# Nanobody replacements against bacterial NIF3

The nanobody covers a patch of the bacterial NGG1p interacting factor NIF3 that consists largely of loops, with helices and strands alongside. This surface mixes proline and aromatic rings with polar side chains and some negative charge.

Target sequence: MYKIYFFVPETHVENVKNAMFANGAGQIGNYSCCAWQTIGEGQFMPLKSSNPFIGEQNKLEKVPEYKVEMLCSEQNIHEVIKALKTSHPYEEPAFEVVRLENF

Starting nanobody: QVQLQESGGGLVQPGGSLRLSCAASGSISNIKSMGWYRQDPGKGRELVALIFSNGDTYYAGSVKGRFTISRDNAKNTVYLEMSSLKPEDTAVYYCNAYQIIGKYSGKNFWGQGTQVTVSS

Here is the predicted structure of the unmutated complex.
């Protein structure tokens, strides 16, 4: 059993969650669409300019975004991560996968 | 800046159809997605539909099969074709654009909203 958490802007939290659920994430016993989320503030500072550049190099940026957590079986993890990446507005979504212990 | 201009709202009977339009202007490079959100009085905004720059679409379950989102790249305009309208579709509809700033960030831009009312 894995736990996935990722970060997403508010405008895309529902479509990303639903893409992951459709591939088997968030299934816990007789419940589906199981997730937890919280609004927070992400931050980053671009160190290199891209051309064309839309942000400001060496300026700290702060953006509201959601942290979302859900469980996923080993059987479904690869398709769920693919769904996360294809539905997410970022080119490289921030996410982590943690293996859970049984107790 | 991205500016969004909505149009096409109005009053319609149950079972009827409407077409919403959202024209984007200003600094419109690197838009990753455009979409429609709706808001009932006293509630938060609900995602209705998205269209991504690669053409992929998303629909909320409550509108899937009844609503169609599309884009005309020549006009920088996104459309929402709404059919089989129900009273529960009554809301202010907002256009949204998500513009990429870098690999890990972007900005949301919103239109002013257009009222859709479904009643007899």
């Amino acid at each position: 059993m894995y736990k996935i958490y990722f970060f997403v802007p508010e405008t895309h939290v529902e479509n990303v969650k639903n893409a992951m659920f459709a591939n088997g994430a968030g299934q816990i016993g007789n419940y589906s669409c199981c997730a937890w989320q919280t609004i927070g503030e992400g931050q980053f500072m671009p160190l290199k300019s891209s051309n064309p550049f839309i942000g400001e190099q060496n300026k700290l940026e702060k953006v509201p975004e959601y942290k979302v957590e859900m469980l996923c079986s080993e059987q479904n993890i690869h398709e769920v991560i693919k769904a996360l990446k294809t539905s997410h507005p970022y080119e490289e979504p921030a996410f982590e996968v943690v293996r859970l212990e049984n107790f | 800046q991205v500016q969004l201009q909505e149009s096409g709202g109005g009053l319609v009977q149950p079972g009827g159809s409407l077409r919403l339009s959202c024209a984007a202007s200003g600094s419109i490079s690197n838009i990753k997605s455009m979409g429609w959100y709706r808001q009932d009085p006293g509630k938060g905004r609900e995602l209705v539909a998205l269209i991504f720059s690669n053409g992929d679409t998303y629909y909320a379950g409550s509108v899937k099969g009844r609503f169609t989102i599309s884009r005309d790249n020549a006009k920088n305009t996104v459309y929402l074709e709404m059919s089989s309208l129900k009273p529960e579709d009554t809301a202010v509809y907002y256009c949204n654009a998500y513009q990429i700033i870098g690999k890990y960030s972007g900005k949301n831009f919103w239109g002013q909203g257009t009222q859709v009312t479904v009643s007899s």

Every structure and binding effect described here is a computational prediction rather than a measurement. Residues are numbered sequentially along each chain, not by an antibody scheme.

At the start, the binder's CDR1 and CDR2 loops meet target H12, N15, N18 and P89, while framework residues Y37 and W110 rest on target T11. The binder's CDR3 spreads over target P9, T11, H12, F44, I54, P89, Y90 and E92. Each design makes one replacement in the best design so far, initially the starting nanobody, and is compared with it.

## Y98->I

Putting isoleucine at CDR3 position 98 is predicted to impair binding. The original tyrosine packs against target P9, H12, P89 and Y90, whereas the variant cannot be placed confidently on the target. Isoleucine is hydrophobic but probably lacks the reach and flat face that suit this cluster of rings. Y98 stays.

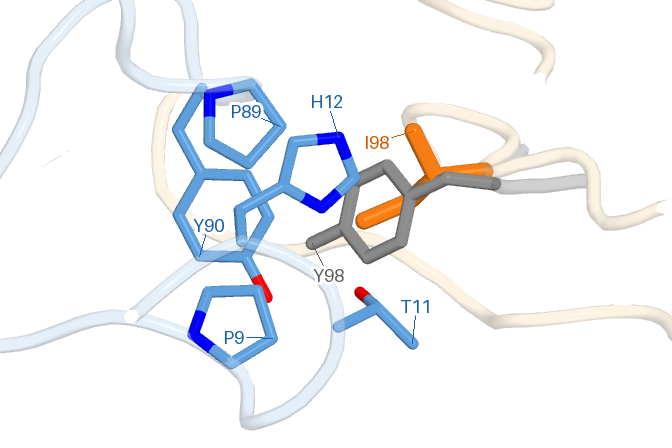
Y98->I beside target P9, T11, H12, P89 and Y90, with the old side chain gray, the new one orange and target residues blue. Each close-up shows one of several predicted models, with close polar atoms joined by dashes; the text counts only contacts that most of the models share.

## Y98->N

With asparagine at the same position, the design scores far below the start. No reliable pose emerges, so its contacts are unknown. A small polar amide is presumably a poor substitute for an aromatic ring among the target's prolines, and the replacement is dropped.

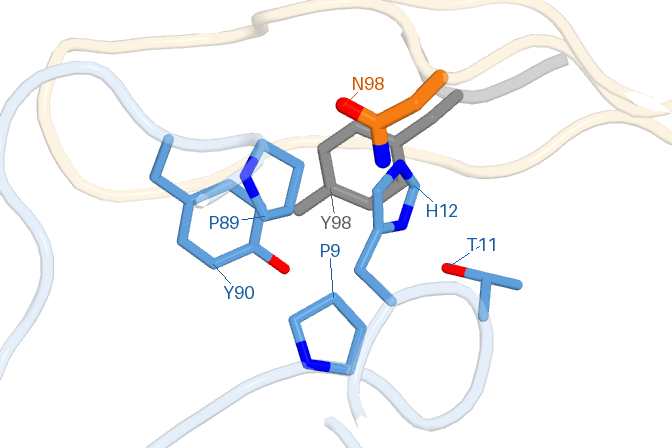
Y98->N with target P9, T11, H12, P89 and Y90.

## Y98->V

Valine at position 98 makes the modelled interaction weaker. Again the binder's placement is uncertain. Together with isoleucine, this suggests that hydrophobicity alone cannot replace the tyrosine's broad packing surface. The start remains the best design so far.

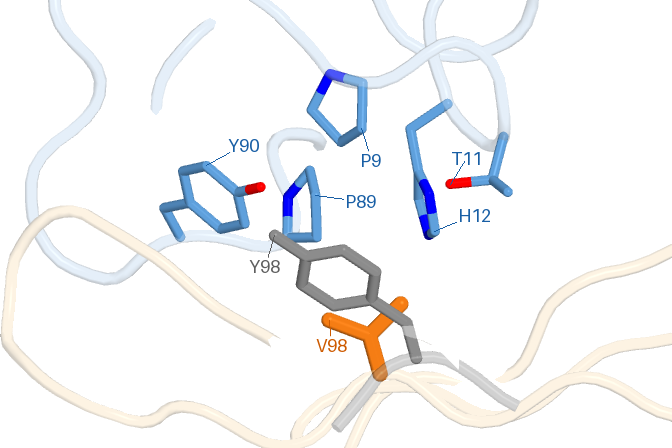
Y98->V near target P9, T11, H12, P89 and Y90.

## Y104->D

Aspartate at CDR3 position 104 is predicted to be harmful. The tyrosine packs on target E92 and hydrogen-bonds to it; the aspartate lies against target Y90 instead, while binder Y98 gains a hydrogen bond to Y90. Losing the ring and adding negative charge near a glutamate could both contribute. Y104 is retained.

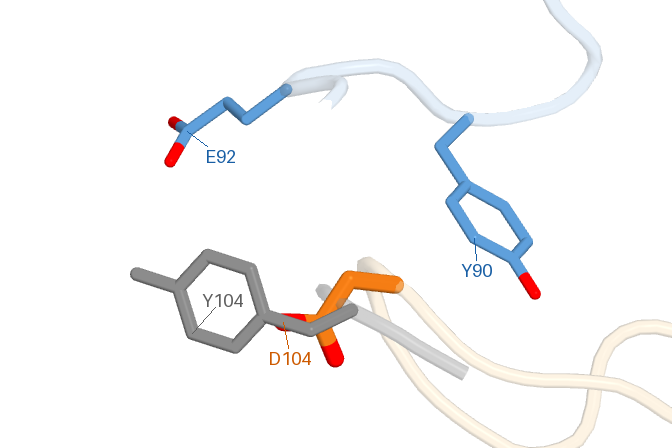
Y104->D with target Y90 and E92.

## S33->G

Glycine at CDR1 position 33 is predicted to impair binding severely. The serine hydrogen-bonds to target H12, and without it no dependable pose is found. Glycine removes the hydroxyl and allows more backbone motion, either of which might unsettle the loop. The serine stays.

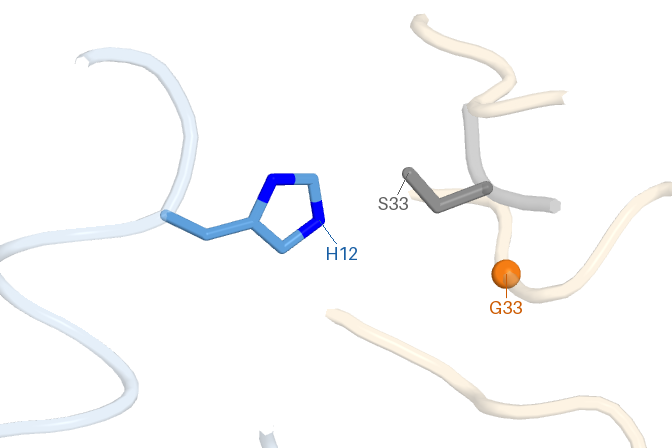
S33->G beside target H12.

## S33->H

A histidine here scores far below the starting design. The variant's position on the target is unresolved. Histidine can form hydrogen bonds, but its ring may be too bulky to take over serine's link to target H12. It is not carried forward.

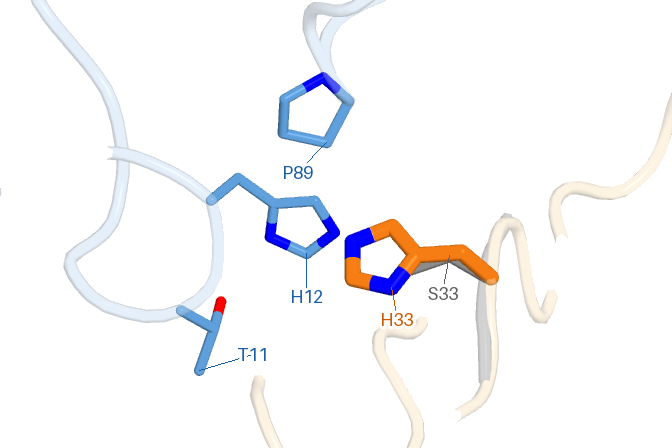
S33->H, with the variant laid onto the earlier design's pose, near target T11, H12 and P89.

## K32->Y

Tyrosine at CDR1 position 32 is predicted to be harmless, leaving the design about level with the start. It preserves the lysine's packing on target P89 and also reaches H12, which binder F52 stops touching. Binder I100 gains packing on target P89 and Y90, and binder Y98 hydrogen-bonds to Y90. More contacts do not necessarily mean an advantage, and K32 is kept.

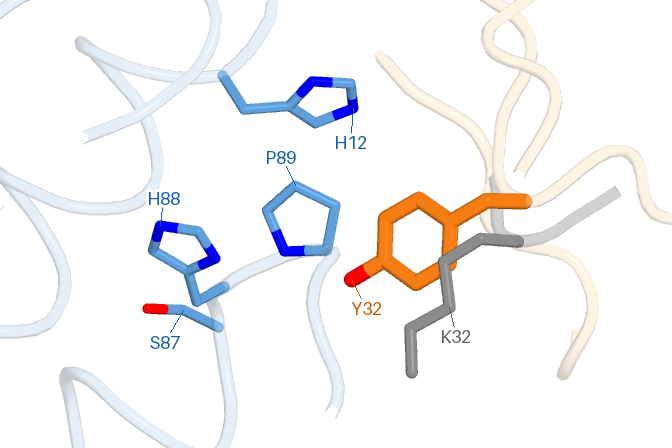
K32->Y with target H12, S87, H88 and P89.

## Y58->N

The modelled interaction gets weaker with asparagine at CDR2 position 58. Both side chains pack on target N15, but only tyrosine hydrogen-bonds to N18, probably because it is longer. Elsewhere, binder Y104 loses its hydrogen bond to target E92, and new CDR3 contacts with target Y90 and I54 evidently do not compensate. Y58 stays.

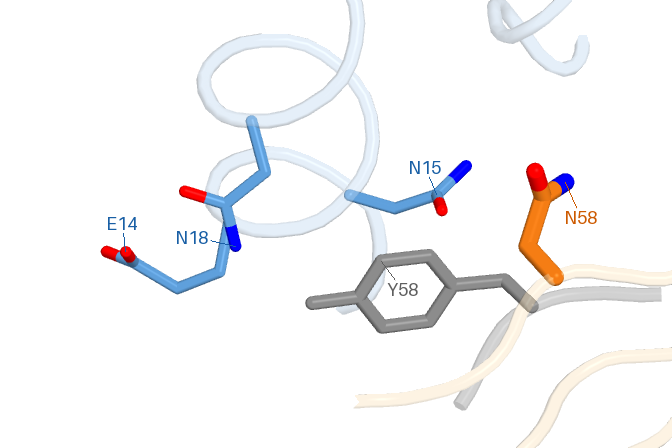
Y58->N near target E14, N15 and N18.

## G102->S

Serine at CDR3 position 102 is predicted to improve binding. The glycine has no consistent target contact, and the serine only grazes target F44 and F53. Binder Y98 gains a hydrogen bond to target Y90, but that bond also appears in designs that bring no benefit. The contacts therefore explain little, although serine may restrain the loop. This becomes the best design so far.

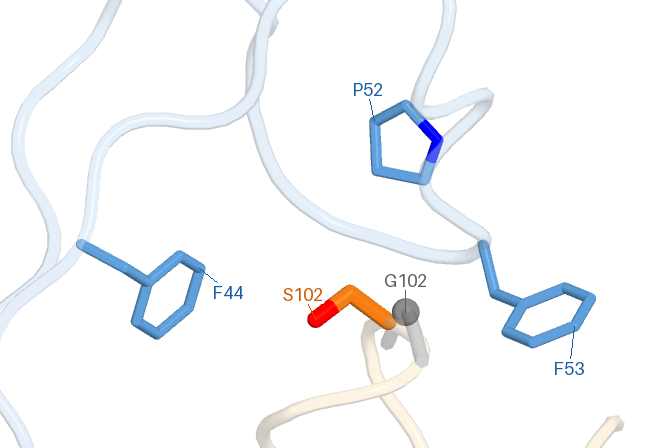
G102->S with target F44, P52 and F53.

## Y104->E

With S102 in place, glutamate at position 104 scores below the best design so far. The tyrosine now only brushes target F44, Y90 and E92, while the glutamate brings its negative charge close to E92. Repulsion is a plausible cause, consistent with the aspartate result, even though binder K103 gains backbone hydrogen bonds to target E91 and E92. The replacement is set aside.

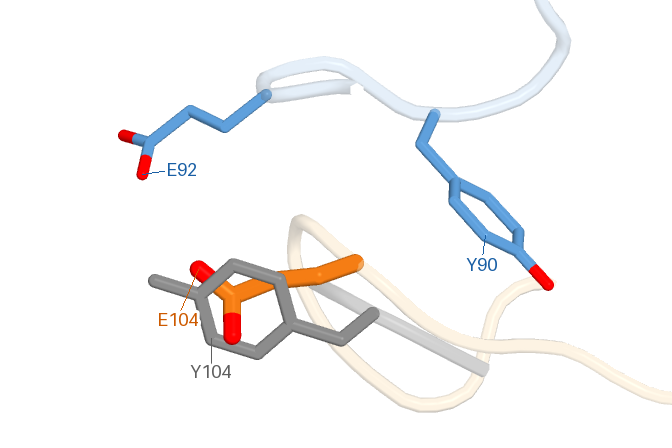
Y104->E beside target Y90 and E92.

## F52->K

Lysine at CDR2 position 52 is predicted to be very harmful. The phenylalanine packs on target H12, whereas the lysine variant has no trustworthy pose. A flexible, charged chain probably cannot supply the same firm nonpolar surface, so F52 remains.

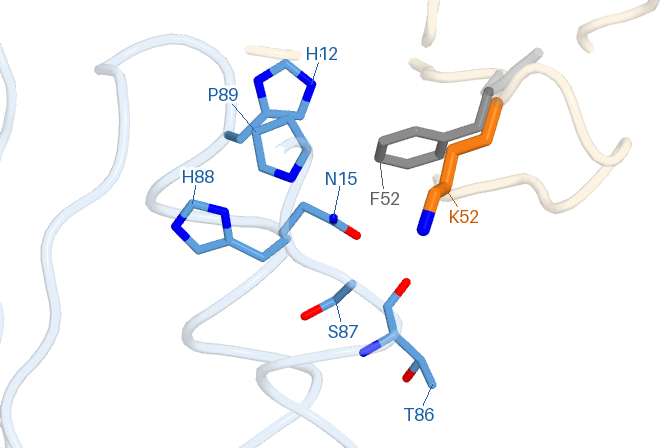
F52->K with target H12, N15, T86, S87, H88 and P89.

## N96->Y

Introducing tyrosine at position 96, at the base of CDR3, makes the modelled interaction much weaker. The asparagine makes only glancing contact with target T11, and the variant cannot be positioned with confidence. Binder Y37, N108 and W110 already surround T11, so another ring may crowd it. N96 is retained.

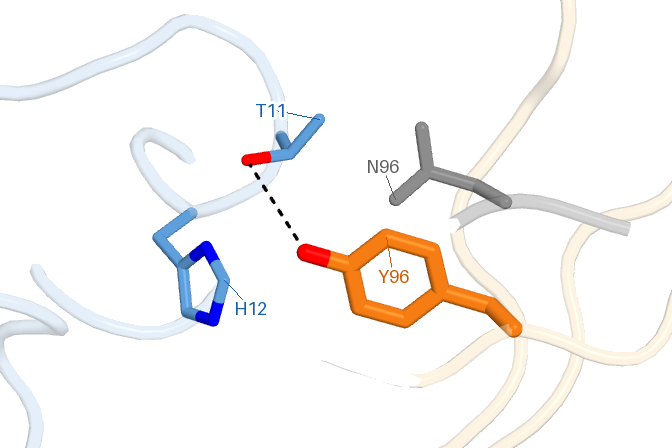
N96->Y near target T11 and H12.

## G106->D

The design with aspartate at CDR3 position 106 scores far below the best design so far. The glycine just skims target Y90, and the variant yields no convincing pose. There may be no room for a charged side chain, or the loop may need glycine's backbone freedom. The glycine stays.

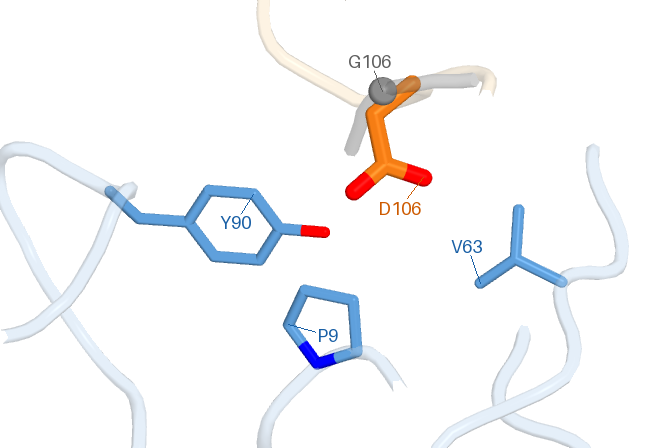
G106->D, with the variant laid onto the earlier design's pose, near target P9, V63 and Y90.

## S102->W

Exchanging the new serine for tryptophan is predicted to impair binding. Tryptophan packs on target F44, which serine only grazes, and binder K103 gains backbone hydrogen bonds to target E91 and E92. Binder Y98 loses its hydrogen bond to target Y90. These contacts give no clear explanation, though the large ring may shift the loop unfavorably. S102 is kept.

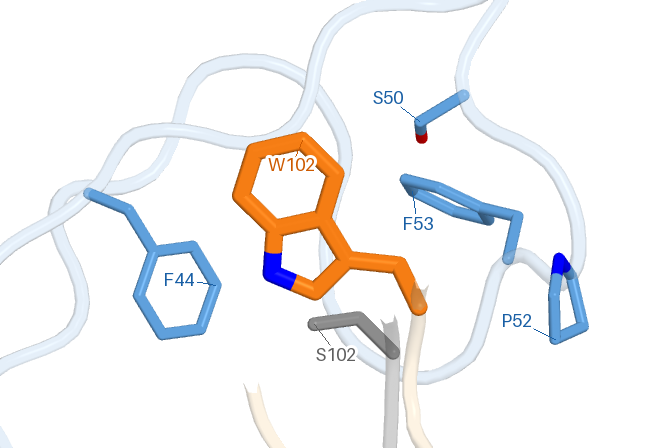
S102->W with target F44, S50, P52 and F53.

## Y98->F

Phenylalanine at position 98 is predicted to be helpful. It keeps the packing on target P9, H12, P89 and Y90 but gives up the tyrosine's hydrogen bond to Y90, which now bonds to the backbone of binder G106. Considered with isoleucine, asparagine and valine, this suggests that the aromatic ring matters and the hydroxyl is dispensable. The best design so far now carries Y98->F + G102->S.

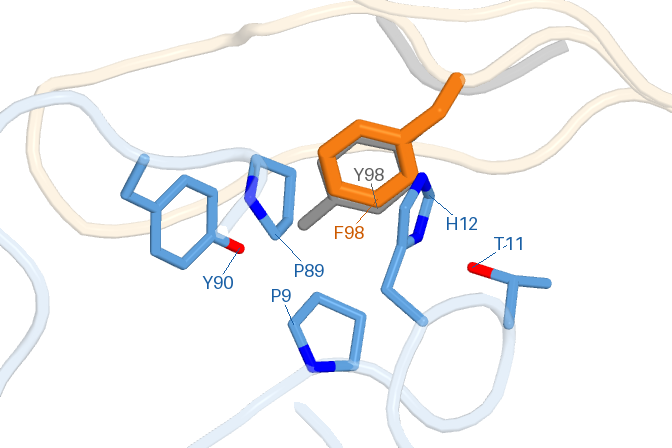
Y98->F beside target P9, T11, H12, P89 and Y90.

## S33->G with F98 and S102

On this background, glycine at position 33 makes the modelled interaction much weaker. The hydrogen bond to target H12 disappears, and glycine makes no lasting contact. Binder K32, L50 and Y104 lose their packing on target P89, N15 and F44, respectively, while binder F52 gains N15 and K103 gains E91. Such scattered changes suggest that the hydroxyl helps seat the whole nanobody. The replacement is dropped.

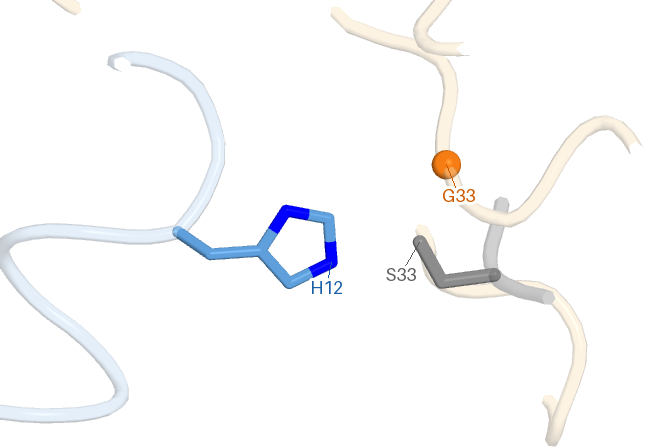
S33->G with target H12.

## K103->E

Reversing the charge at CDR3 position 103 leaves the modelled interaction essentially unchanged. The lysine packs on target E92 and forms a salt bridge with it; the glutamate makes only faint contact with target Y90 and E92. The salt bridge apparently contributes little, as is common when water competes for the charges. With no gain, K103 stays.

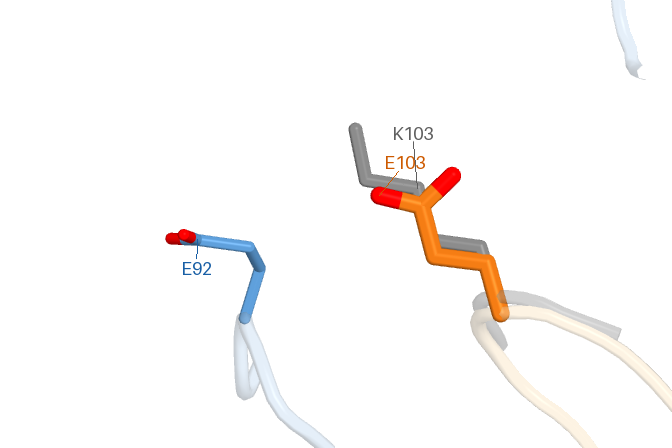
K103->E near target E92.

## L50->D

Aspartate at CDR2 position 50 is predicted to impair binding greatly. It trades leucine's packing on target N15 for a hydrogen bond to that residue. Binder F52 and Q99 gain packing on target S87 and I54, respectively, while binder Y104 leaves F44. The hydrogen bond probably cannot repay the cost of drawing a charge out of water and losing nonpolar contact. L50 is retained.

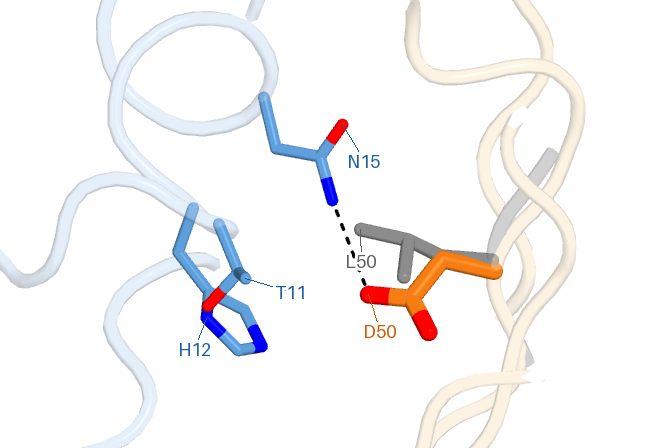
L50->D with target T11, H12 and N15.

## S33->T

With threonine at position 33, the design scores above the best design so far. The hydrogen bond to target H12 survives, and binder F52 shifts its packing from H12 to target S87. Unlike glycine or histidine, threonine keeps a hydroxyl close to the backbone, and its extra methyl group may steady that geometry. The replacement is carried forward.

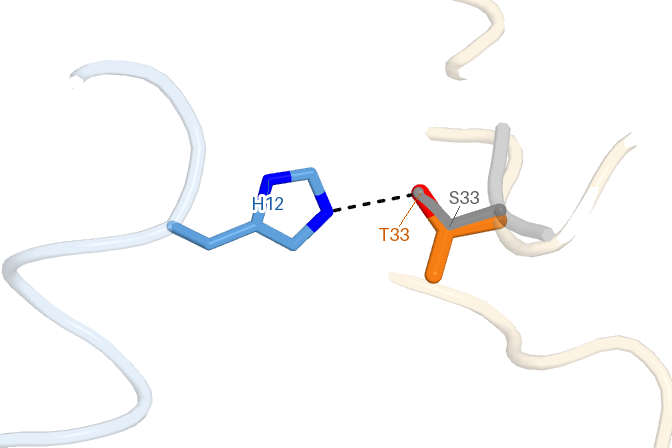
S33->T beside target H12.

## The final design

The best design overall combines S33->T + Y98->F + G102->S. It scores far above the start, and its interface is predicted with confidence.

Final nanobody: QVQLQESGGGLVQPGGSLRLSCAASGSISNIKTMGWYRQDPGKGRELVALIFSNGDTYYAGSVKGRFTISRDNAKNTVYLEMSSLKPEDTAVYYCNAFQIISKYSGKNFWGQGTQVTVSS

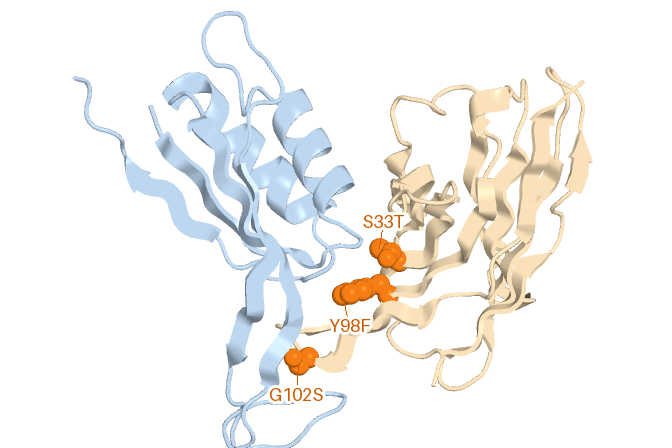
The whole final complex, with the target pale blue, the binder pale orange and side chains that differ from the start as orange spheres.

## What this target wants from a binder

The predictions favor an aromatic ring at binder position 98, preferably phenylalanine, against target P9, H12, P89 and Y90. They also favor a small hydroxyl side chain at position 33, preferably threonine, to hydrogen-bond with target H12. In CDR2, the preferred residues are nonpolar L50 on target N15, aromatic F52 near H12 and S87, and Y58, which reaches N18.

Within CDR3, the predictions favor compact N96 and S102, tyrosine at 104, and glycine at 106, whose backbone bonds to target Y90. Binder Y37, N108 and W110 engage target T11, I101 meets I54 and S105 meets F44, but their preferences are untested. Position 32 tolerates tyrosine and position 103 tolerates glutamate.

The predictions argue against nonaromatic residues at 98, glycine or histidine at 33, lysine at 52, asparagine at 58, large rings at 96 or 102, and acidic side chains at 50, 104 or 106. Overall, they favor modest changes that preserve the ring packing and the hydrogen bond to target H12.